Mutations in an antibody Fv against a CheY-like protein

The target was the CheY-like chemotaxis protein from Pigmentiphaga litoralis: MSLTPASSDPVTGLRVLVVDDHMDAAEALGILLEVFGHDVKTSFDGQQAIDTIVAWEPDLVLMDLSLPVVDGYEAGKRVQAHVASHPDFPLPYMAALSGFSGDAERERTAQCGYARHLVKPVGPDQLKAVIAEAARHRDARNASAAG

The starting Fv, with heavy (HC) and light (LC) chains each numbered sequentially, was: VH: QVQLQESGPGLVAPSQSLSITCTVSGFELDKSIINWVRQPPGKGLEWLGMIYNGGNLFYNSALKSRLSISKDNSKSQVFLKMNSLHTDDTARYYCARDIFFVFDYWGQGTTVTVSS VL: DIVLTQSPASLSASVGETVTITCRASGNVWLPTAWYQQKQGKSPQLLVYYTSLLADGVPSRFSGSGSGTQYSLKINSLQPDDFGSYYCQHEDTATTFGGGTKLEIK

The two are predicted to dock like this:
Amino acid sequence: MSLTPASSDPVTGLRVLVVDDHMDAAEALGILLEVFGHDVKTSFDGQQAIDTIVAWEPDLVLMDLSLPVVDGYEAGKRVQAHVASHPDFPLPYMAALSGFSGDAERERTAQCGYARHLVKPVGPDQLKAVIAEAARHRDARNASAAG
Amino acid sequence: QVQLQESGPGLVAPSQSLSITCTVSGFELDKSIINWVRQPPGKGLEWLGMIYNGGNLFYNSALKSRLSISKDNSKSQVFLKMNSLHTDDTARYYCARDIFFVFDYWGQGTTVTVSS
Amino acid sequence: DIVLTQSPASLSASVGETVTITCRASGNVWLPTAWYQQKQGKSPQLLVYYTSLLADGVPSRFSGSGSGTQYSLKINSLQPDDFGSYYCQHEDTATTFGGGTKLEIK
């Protein structure tokens, strides 16, 4: 890989699920994350996202809230319920992608189990930050499991 | 078949305003990011600004005081308005779709000439 | 703000030659670059994205590379259809383009 392998950016190897019903957008973000050295899957609705989360156990989920079949709010609630009822299931770092920035919307996504609320457009700094947060989240879980 | 098409006034007098319409098809505007770029004759590309799917706006800082971008999702149209025109604003104006930091589709462009 | 400096500004070459166009960023950029091709009288078209990936339909004789502040576009075995202008691009909260490189037939 000849792209941004900045020697100062050590985060690679995350399992990242990208969820967006706009296939072009999901695929573009997925390719970008693969270029940065991550293992990426995409889902195009909330039900597919839930199924993939349960089966694949991603480290980071980037979830668009406006999804068909099961929207991102409901998907988040279902992942939260799954984690609550399965103590050994590793909780992914859940990040919501929203077009809305109001305080009520941020509270709503938090109550749906999202640790991070990203207001679209998701810029490079936000993306870099959420990747770093997800890596710390994974490392903290791995340290606890080793104990 | 993603398509973008600009339409504008052609010839405009200095100190007046221009309005350009970008009509899109083959994708959902309300979930897409659109950029405006211009190119003066014989010169390079100059980014003007963008409108995000949720309506957030960003403008070229040097031109911000004269620019206004808006859209109508129901008509699949994006609008560029520029006030206080100078002859230096003569250019071919493009709209382009932005998908995660690249412009994958461009319109054919429309030429605006600012002349007395 | 990041400034992109392309070189050369213009370049004459013959069909069959290999050419390299460079793009230097004024500071390190985290996101990969893109390259656009603009033929005379036409709109720009995406050629290379995320520094090294080819857009659909772009022949493999084009290649992009780079990291940090230095990026390049290489065209092997120039064809008549390759003549035109080339622009590099970087995007963060604003988009910036390089000044362009005009590639002319010799």
């Amino acid at each position: 890989m000849s792209l941004t392998p900045a020697s100062s950016d050590p985060v690679t190897g995350l399992r990242v699920l990208v969820v967006d019903d706009h296939m072009d957008a999901a695929e573009a973000l997925g390719i970008l994350l693969e270029v940065f050295g991550h293992d990426v899957k995409t889902s195009f609705d909330g039900q597919q996202a839930i199924d993939t989360i349960v089966a694949w156990e991603p480290d980071l989920v980037l979830m668009d809230l406006s999804l068909p079949v099961v929207d991102g709010y409901e998907a988040g609630k279902r992942v939260q319920a799954h984690v609550a009822s399965h103590p050994d299931f590793p909780l992914p770092y859940m990040a919501a992608l929203s077009g809305f920035s109001g305080d009520a919307e941020r509270e709503r996504t938090a109550q749906c189990g999202y640790a991070r609320h990203l207001v679209k457009p998701v810029g490079p700094d936000q993306l870099k930050a959420v990747i770093a947060e997800a890596a710390r989240h994974r490392d903290a879980r791995n340290a606890s499991a080793a104990g | 078949q993603v398509q973008l098409q600009e339409s504008g006034p052609g010839l405009v007098a200095p100190s007046q305003s221009l309005s350009i319409t970008c009509t899109v098809s083959g994708f959902e505007l309300d979930k897409s990011i659109i950029n405006w770029v211009r190119q003066p004759p014989g010169k390079g590309l100059e980014w003007l600004g963008m409108i995000y799917n949720g309506g957030n706006l960003f403008y070229n800082s040097a031109l911000k005081s004269r620019l206004s971008i808006s859209k109508d999702n129901s008509k699949s149209q994006v609008f560029l308005k520029m006030n206080s025109l100078h002859t230096d604003d003569t250019a071919r104006y493009y709209c382009a779709r932005d998908i995660f930091f690249v412009f994958d589709y461009w319109g054919q462009g429309t030429t605006v000439t600012v002349s007395s | 703000d990041i400034v992109l400096t392309q070189s050369p500004a213009s370049l004459s070459a013959s069909v069959g030659e290999t050419v390299t166009i460079t793009c230097r960023a004024s500071g390190n950029v985290w996101l990969p670059t893109a390259w656009y091709q603009q033929k005379q009288g036409k709109s720009p078209q995406l050629l290379v994205y995320y520094t090294s990936l080819l857009a659909d339909g772009v022949p493999s004789r084009f290649s992009g590379s780079g990291s940090g502040t230095q990026y390049s576009l290489k065209i092997n075995s120039l064809q008549p259809d390759d003549f035109g202008s080339y622009y590099c691009q970087h995007e963060d909260t604003a988009t910036t383009f390089g000044g362009g490189t005009k590639l002319e037939i010799k």

All structures and binding effects here were computed, so experiments might show something different.

1. The first design was HC Y52S + HC F100Q + LC L31I. HC Tyr52 had rested on target Pro121, HC Phe100 on the target helix bearing Ala25, Ala28 and Leu29, and LC Leu31 on target Leu32 and Pro124. Predicted affinity decreased relative to the starting design, which remained the incumbent. HC Ser52 only grazed the target, HC Gln100 lost target Ala25, and LC Ile31 lost target Leu32. Although HC Ile33 and HC Met50 picked up the proline, thinner hydrophobic packing probably explained the drop.

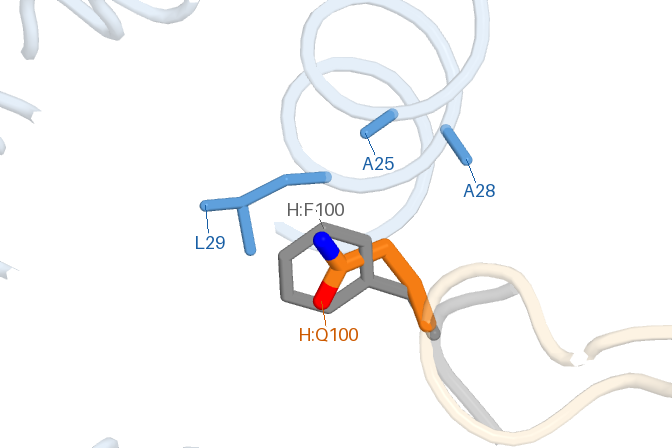
HC F100Q beside target Ala25, Ala28 and Leu29, with the old side chain gray, the new one orange and the target's residues blue. Here and below, any dashes link polar atoms that lie close in one sampled model; only those that persist from model to model count as bonds in the text.

2. Next came HC F100I + LC E91Y. HC Phe100 had lain along that helix, while LC Glu91 had just brushed target Pro124. In terms of predicted binding, the pair made the binder superior, and it became the incumbent. HC Ile100 kept the helix contacts and added target Leu32, and LC Tyr91 settled against target Pro124. HC Phe101 also reached target Leu127, though LC Asp92 came near the like-charged target Asp125. Better nonpolar packing, from either mutation or both, was the likely reason.

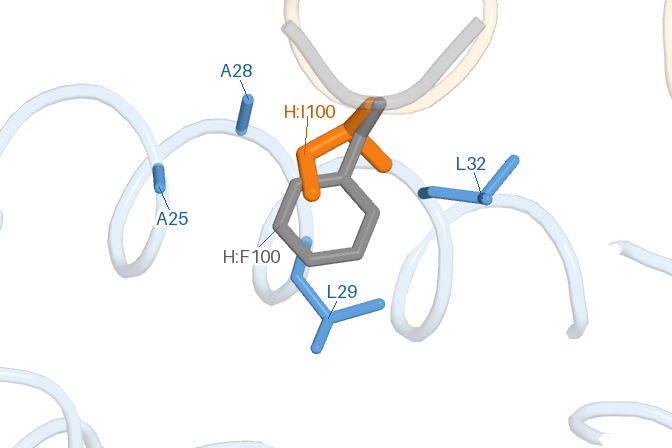
HC F100I with target Ala25, Ala28, Leu29 and Leu32.

3. HC Y52F removed the hydroxyl from the ring lying on target Pro121. As a result, some predicted affinity was lost, and the incumbent stayed. The phenylalanine still met the proline, so the contacts did not explain the loss.

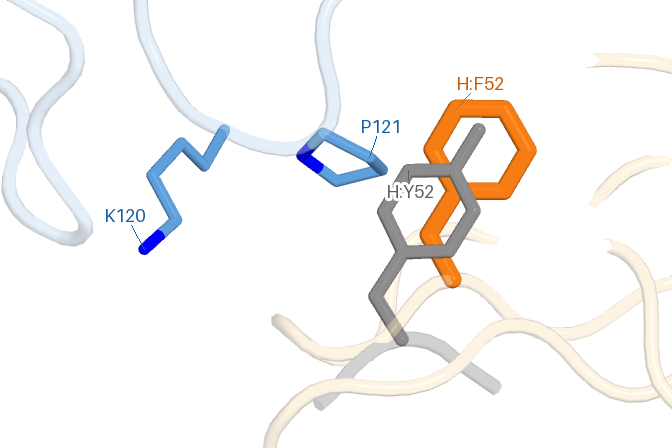
HC Y52F with target Lys120 and Pro121.

4. LC Y50L replaced a tyrosine that had hydrogen-bonded to the backbone of target Ala28 and leaned on target Ile31 and Leu32. For the modelled complex, this was a strongly affinity-reducing change, and it was dropped. No reliable pose emerged. Leucine, though hydrophobic, presumably could not replace the ring's broad face and its hydroxyl.

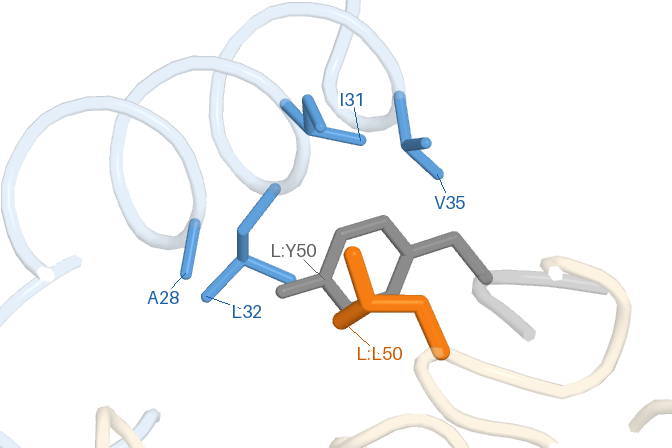
LC Y50L with target Ala28, Ile31, Leu32 and Val35.

5. HC Y52F + HC I100D + LC Y50F changed the ring on target Pro121, the isoleucine along the target helix and the tyrosine bonded to target Ala28. This interface was predicted to bind far worse than the incumbent's, and its geometry was uncertain. A charge against nonpolar side chains was a plausible cause, but two hydroxyls had also gone, and HC Y52F had already been unfavorable alone.

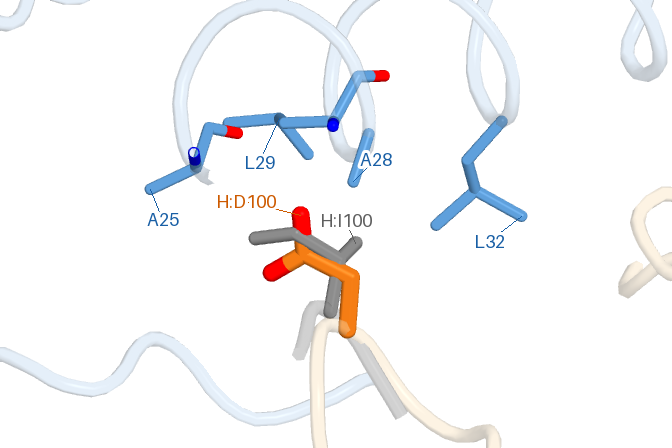
HC I100D with target Ala25, Ala28, Leu29 and Leu32.

6. HC R97K + HC F101L altered the third heavy-chain loop. HC Arg97 had formed a salt bridge with target Asp24, and HC Phe101 had nestled among target Leu32, Gly123, Pro124 and Leu127. Computed affinity decreased sharply relative to the incumbent, with no trustworthy placement of the binder. Charge and hydrophobic character were both preserved, so side-chain size and shape probably mattered at one or both positions.

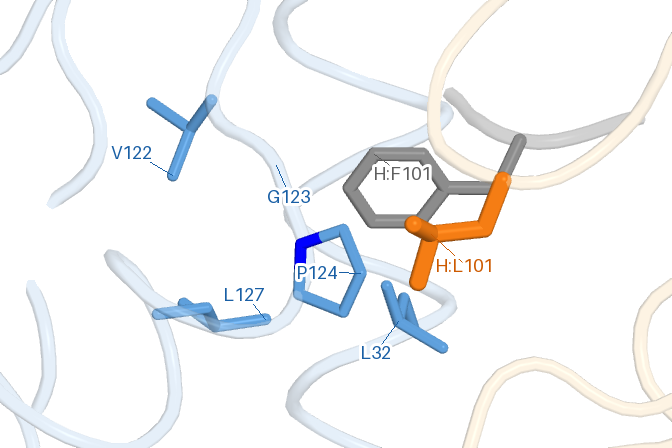
HC F101L with target Leu32, Val122, Gly123, Pro124 and Leu127.

7. LC Y50M put methionine where tyrosine had met target Ala28, Ile31 and Leu32. In terms of expected binding, it made the binder far inferior to the incumbent. The new contacts could not be established, but a flexible chain apparently made a poor substitute for a flat, hydrogen-bonding side chain.

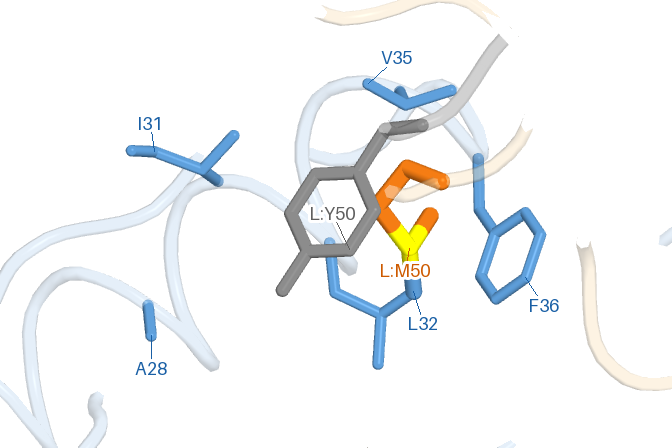
LC Y50M with target Ala28, Ile31, Leu32, Val35 and Phe36.

8. HC Y52L + HC I100E replaced the tyrosine on target Pro121 and the isoleucine on target Ala25, Ala28, Leu29 and Leu32. As a result, much of the incumbent's predicted affinity was lost, and no convincing complex formed. As in design 5, the cost of burying a carboxylate was a likely factor, although HC position 52 had again changed alongside it.

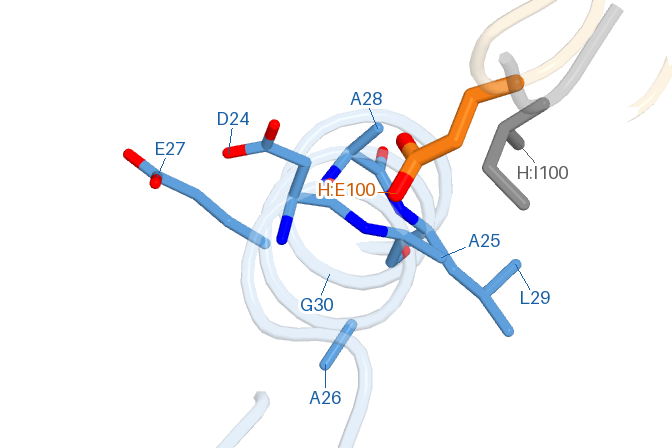
HC I100E laid onto the earlier design's pose, with target residues Asp24 through Gly30.

9. In HC S32N + HC F101Y + LC W30I, the serine had made no steady contact, and the phenylalanine had sat among target Leu32, Gly123, Pro124 and Leu127. The tryptophan had covered target Phe36, Pro124, Leu127, Lys128 and Ile131. For the modelled complex, the change was roughly affinity-neutral, so the incumbent stayed. HC Asn32 brushed target His22, and HC Tyr101 traded some packing for a hydrogen bond to the backbone of target Val122. LC Ile30 reached only target Pro124 and Asp125, while HC Tyr52 gained target Lys120. The new contacts may have offset the lost coverage.

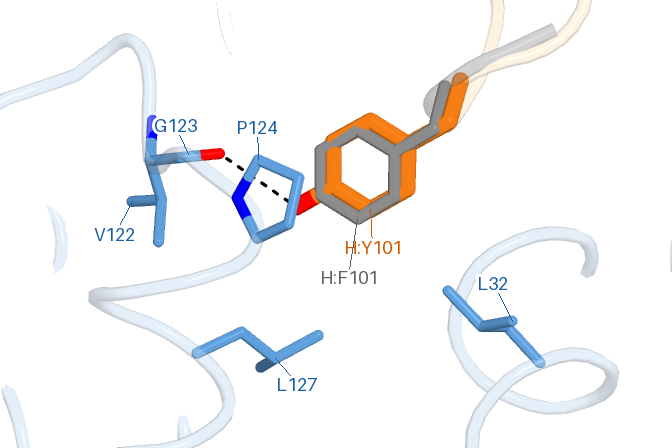
HC F101Y with target Leu32, Val122, Gly123, Pro124 and Leu127.

10. HC I100M + HC F101L + LC P32F changed residues that had all touched target Leu32, with LC Pro32 also meeting target Phe36. This interface was predicted to bind far worse than the incumbent's and had no dependable structure. Swapping proline for a bulky ring might have distorted the light-chain loop, and HC Leu101 might have underfilled its site, but the mutations could not be separated.

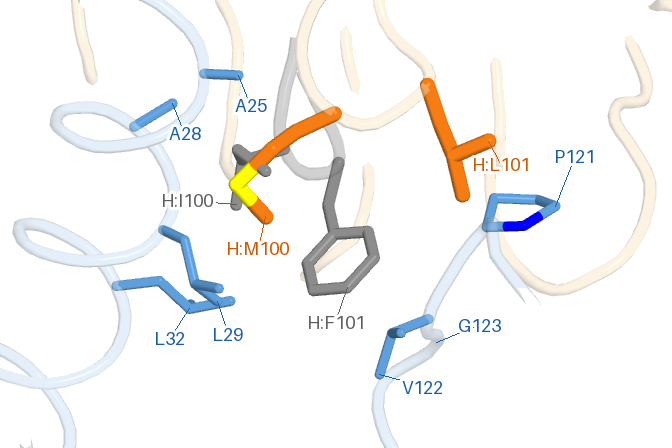
HC I100M + HC F101L with target Ala25, Ala28, Leu29, Leu32 and Pro121 through Gly123.

11. HC F101W + LC D92R enlarged the ring between target Leu32 and Pro124 and reversed the binder's charge near target Asp125. Predicted affinity decreased steeply relative to the incumbent, leaving the pose unresolved. Arginine should in principle have relieved a repulsion, so perhaps tryptophan was too large, though neither mutation was tried alone.

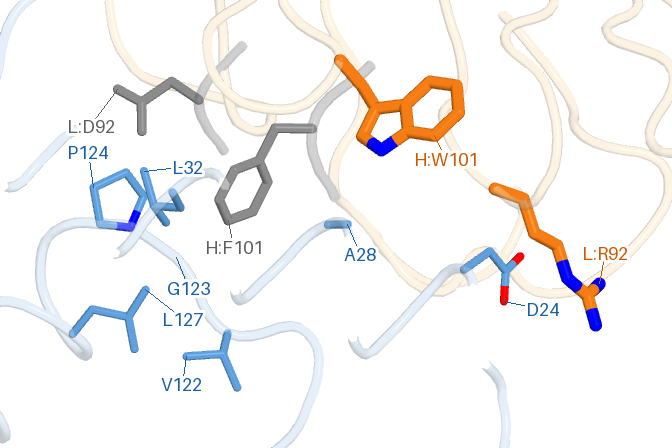
HC F101W + LC D92R with target residues including Leu32, Val122, Pro124 and Leu127.

12. HC I33L + LC Y50L changed an isoleucine that had skimmed target Pro121 and the tyrosine against target Ala28, Ile31 and Leu32. In terms of computed binding, the pair made the binder far inferior to the incumbent, with no credible pose. LC Y50L had done the same alone and probably accounted for the result.

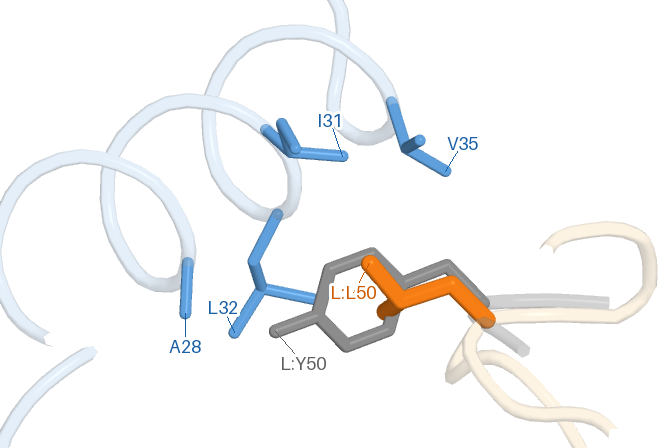
LC Y50L beside target Ala28, Ile31, Leu32 and Val35.

13. LC Y50W placed a larger aromatic where tyrosine had met target Ala28, Ile31 and Leu32. As a result, a great deal of predicted affinity was lost, and the incumbent stayed. The binder could not be placed reliably. Aromatic character alone seemed insufficient, suggesting that tyrosine's size, its hydroxyl or both mattered.

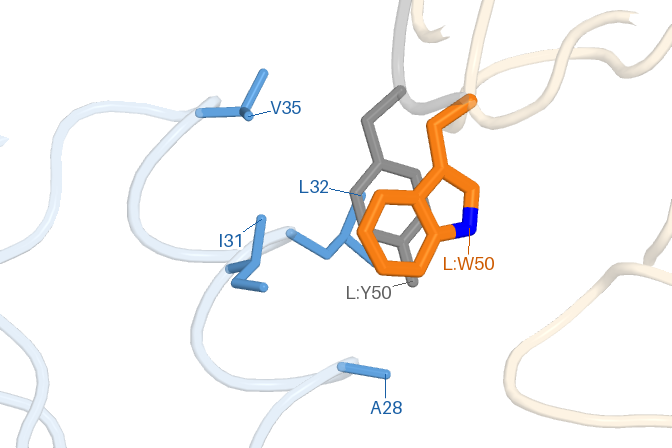
LC Y50W with target Ala28, Ile31, Leu32 and Val35.

14. HC Y52A + HC G54N + HC N56Y altered the second heavy-chain loop. HC Tyr52 had rested on target Pro121, HC Gly54 had lacked a steady partner, and HC Asn56 had grazed target Lys120. For the modelled complex, this was an affinity-enhancing change, and it became the incumbent. HC Ala52 and HC Tyr56 both lay against target Pro121, and HC Asn54 hydrogen-bonded to the backbone of target Lys120. The small alanine may have let its neighbors close around the target loop, but the credit belonged to the set.

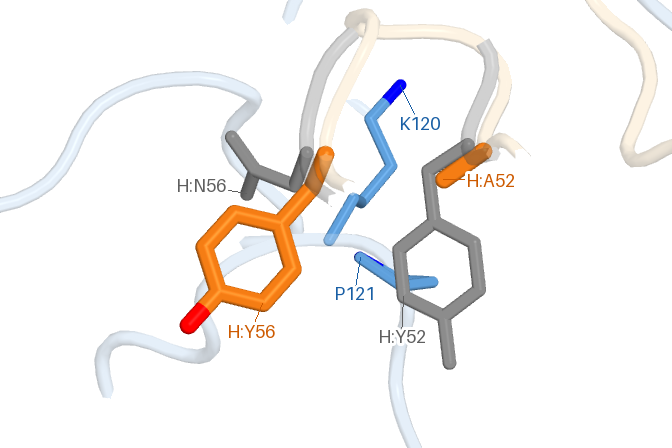
HC N56Y + HC Y52A with target Lys120 and Pro121.

15. HC N53E replaced an asparagine that had only brushed target Lys120. For this variant, the interface was predicted to bind better than the incumbent's, and the mutation was carried forward. HC Glu53 now rested against the lysine. Opposite charges plausibly helped, although no salt bridge appeared.

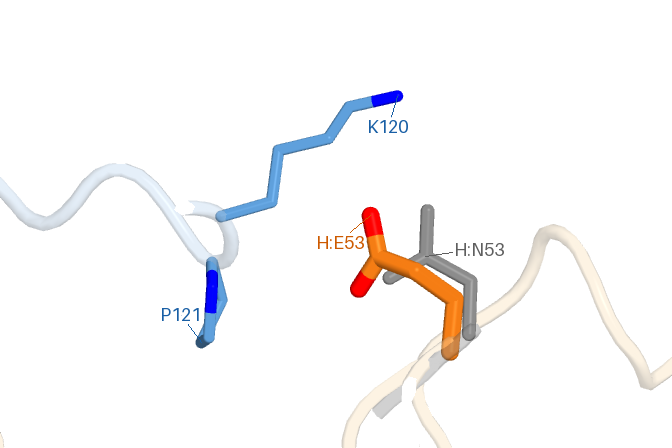
HC N53E with target Lys120 and Pro121.

16. In HC I100Y + HC F101Y + LC Y91M, the isoleucine had covered target Ala25, Ala28 and Leu29, the phenylalanine had reached from target Leu32 to Leu127, and the tyrosine had met target Pro124. Predicted affinity about matched the incumbent, which stayed. HC Tyr100 kept the helix contacts, and HC Tyr101 bonded to the backbone of target Val122 but lost target Leu127. LC Met91 scarcely reached the proline, and LC Leu31 left target Leu32. Lost packing perhaps cancelled the added bond.

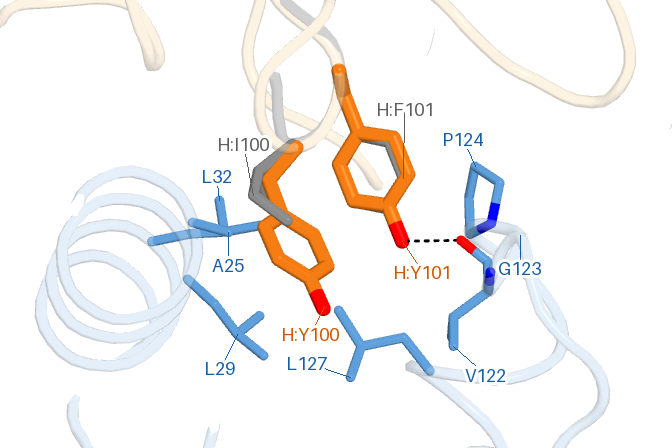
HC F101Y + HC I100Y with target residues including Ala25, Leu29, Leu32, Val122 and Pro124.

17. HC S32N + HC F101Y changed the serine without a steady partner and the phenylalanine among target Leu32, Gly123, Pro124 and Leu127. In terms of predicted binding, the pair made the binder superior to the incumbent and was kept. HC Tyr101 retained all that packing and hydrogen-bonded to the backbone of target Val122, while HC Asn32 only grazed target His22. Adding the bond without sacrificing packing probably distinguished this from designs 9 and 16, though HC F101Y was never tried alone.

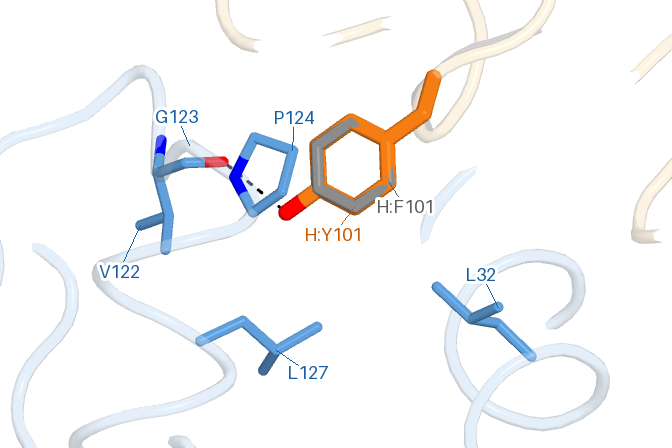
HC F101Y beside target Leu32, Val122, Gly123, Pro124 and Leu127.

Design 17 was the best overall and was predicted to bind far better than the start. It carried HC S32N + Y52A + N53E + G54N + N56Y + F100I + F101Y, together with LC E91Y: VH: QVQLQESGPGLVAPSQSLSITCTVSGFELDKNIINWVRQPPGKGLEWLGMIAENGYLFYNSALKSRLSISKDNSKSQVFLKMNSLHTDDTARYYCARDIIYVFDYWGQGTTVTVSS VL: DIVLTQSPASLSASVGETVTITCRASGNVWLPTAWYQQKQGKSPQLLVYYTSLLADGVPSRFSGSGSGTQYSLKINSLQPDDFGSYYCQHYDTATTFGGGTKLEIK

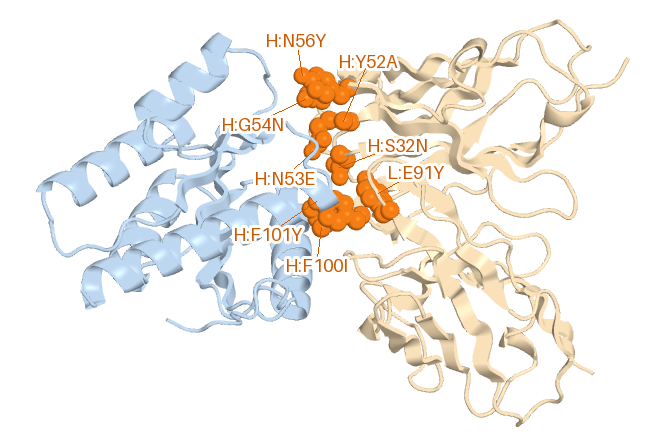
The whole final complex, with the target pale blue, the binder pale orange and side chains that differ from the start as orange spheres.

So what did this target want? Along its helix from Ala25 to Leu32, the predictions favored hydrophobic packing from HC Ile100, with LC Tyr50 alongside. That tyrosine's hydrogen bond was absent from the final model, so its shape may have mattered more. At HC position 101 they favored a six-membered aromatic ring, with tyrosine also reaching the target backbone. LC Trp30, Leu31, Pro32 and Tyr91 covered the nonpolar patch around target Leu32, Phe36 and Pro124.

Around target Pro121, the favored arrangement was a small HC Ala52 with aromatic HC Tyr56 and HC Phe58, an acidic HC Glu53 nearby, and HC Asn54 bonding to the backbone of target Gly99 and Lys120. Basic HC Lys31 and HC Arg97 held salt bridges to target Asp21 and Asp24 in both the starting and final models.

The predictions disfavored leucine, methionine or tryptophan at LC position 50. Less certainly, because these came only in combinations, they also argued against acids at HC position 100 and against leucine or tryptophan at HC position 101.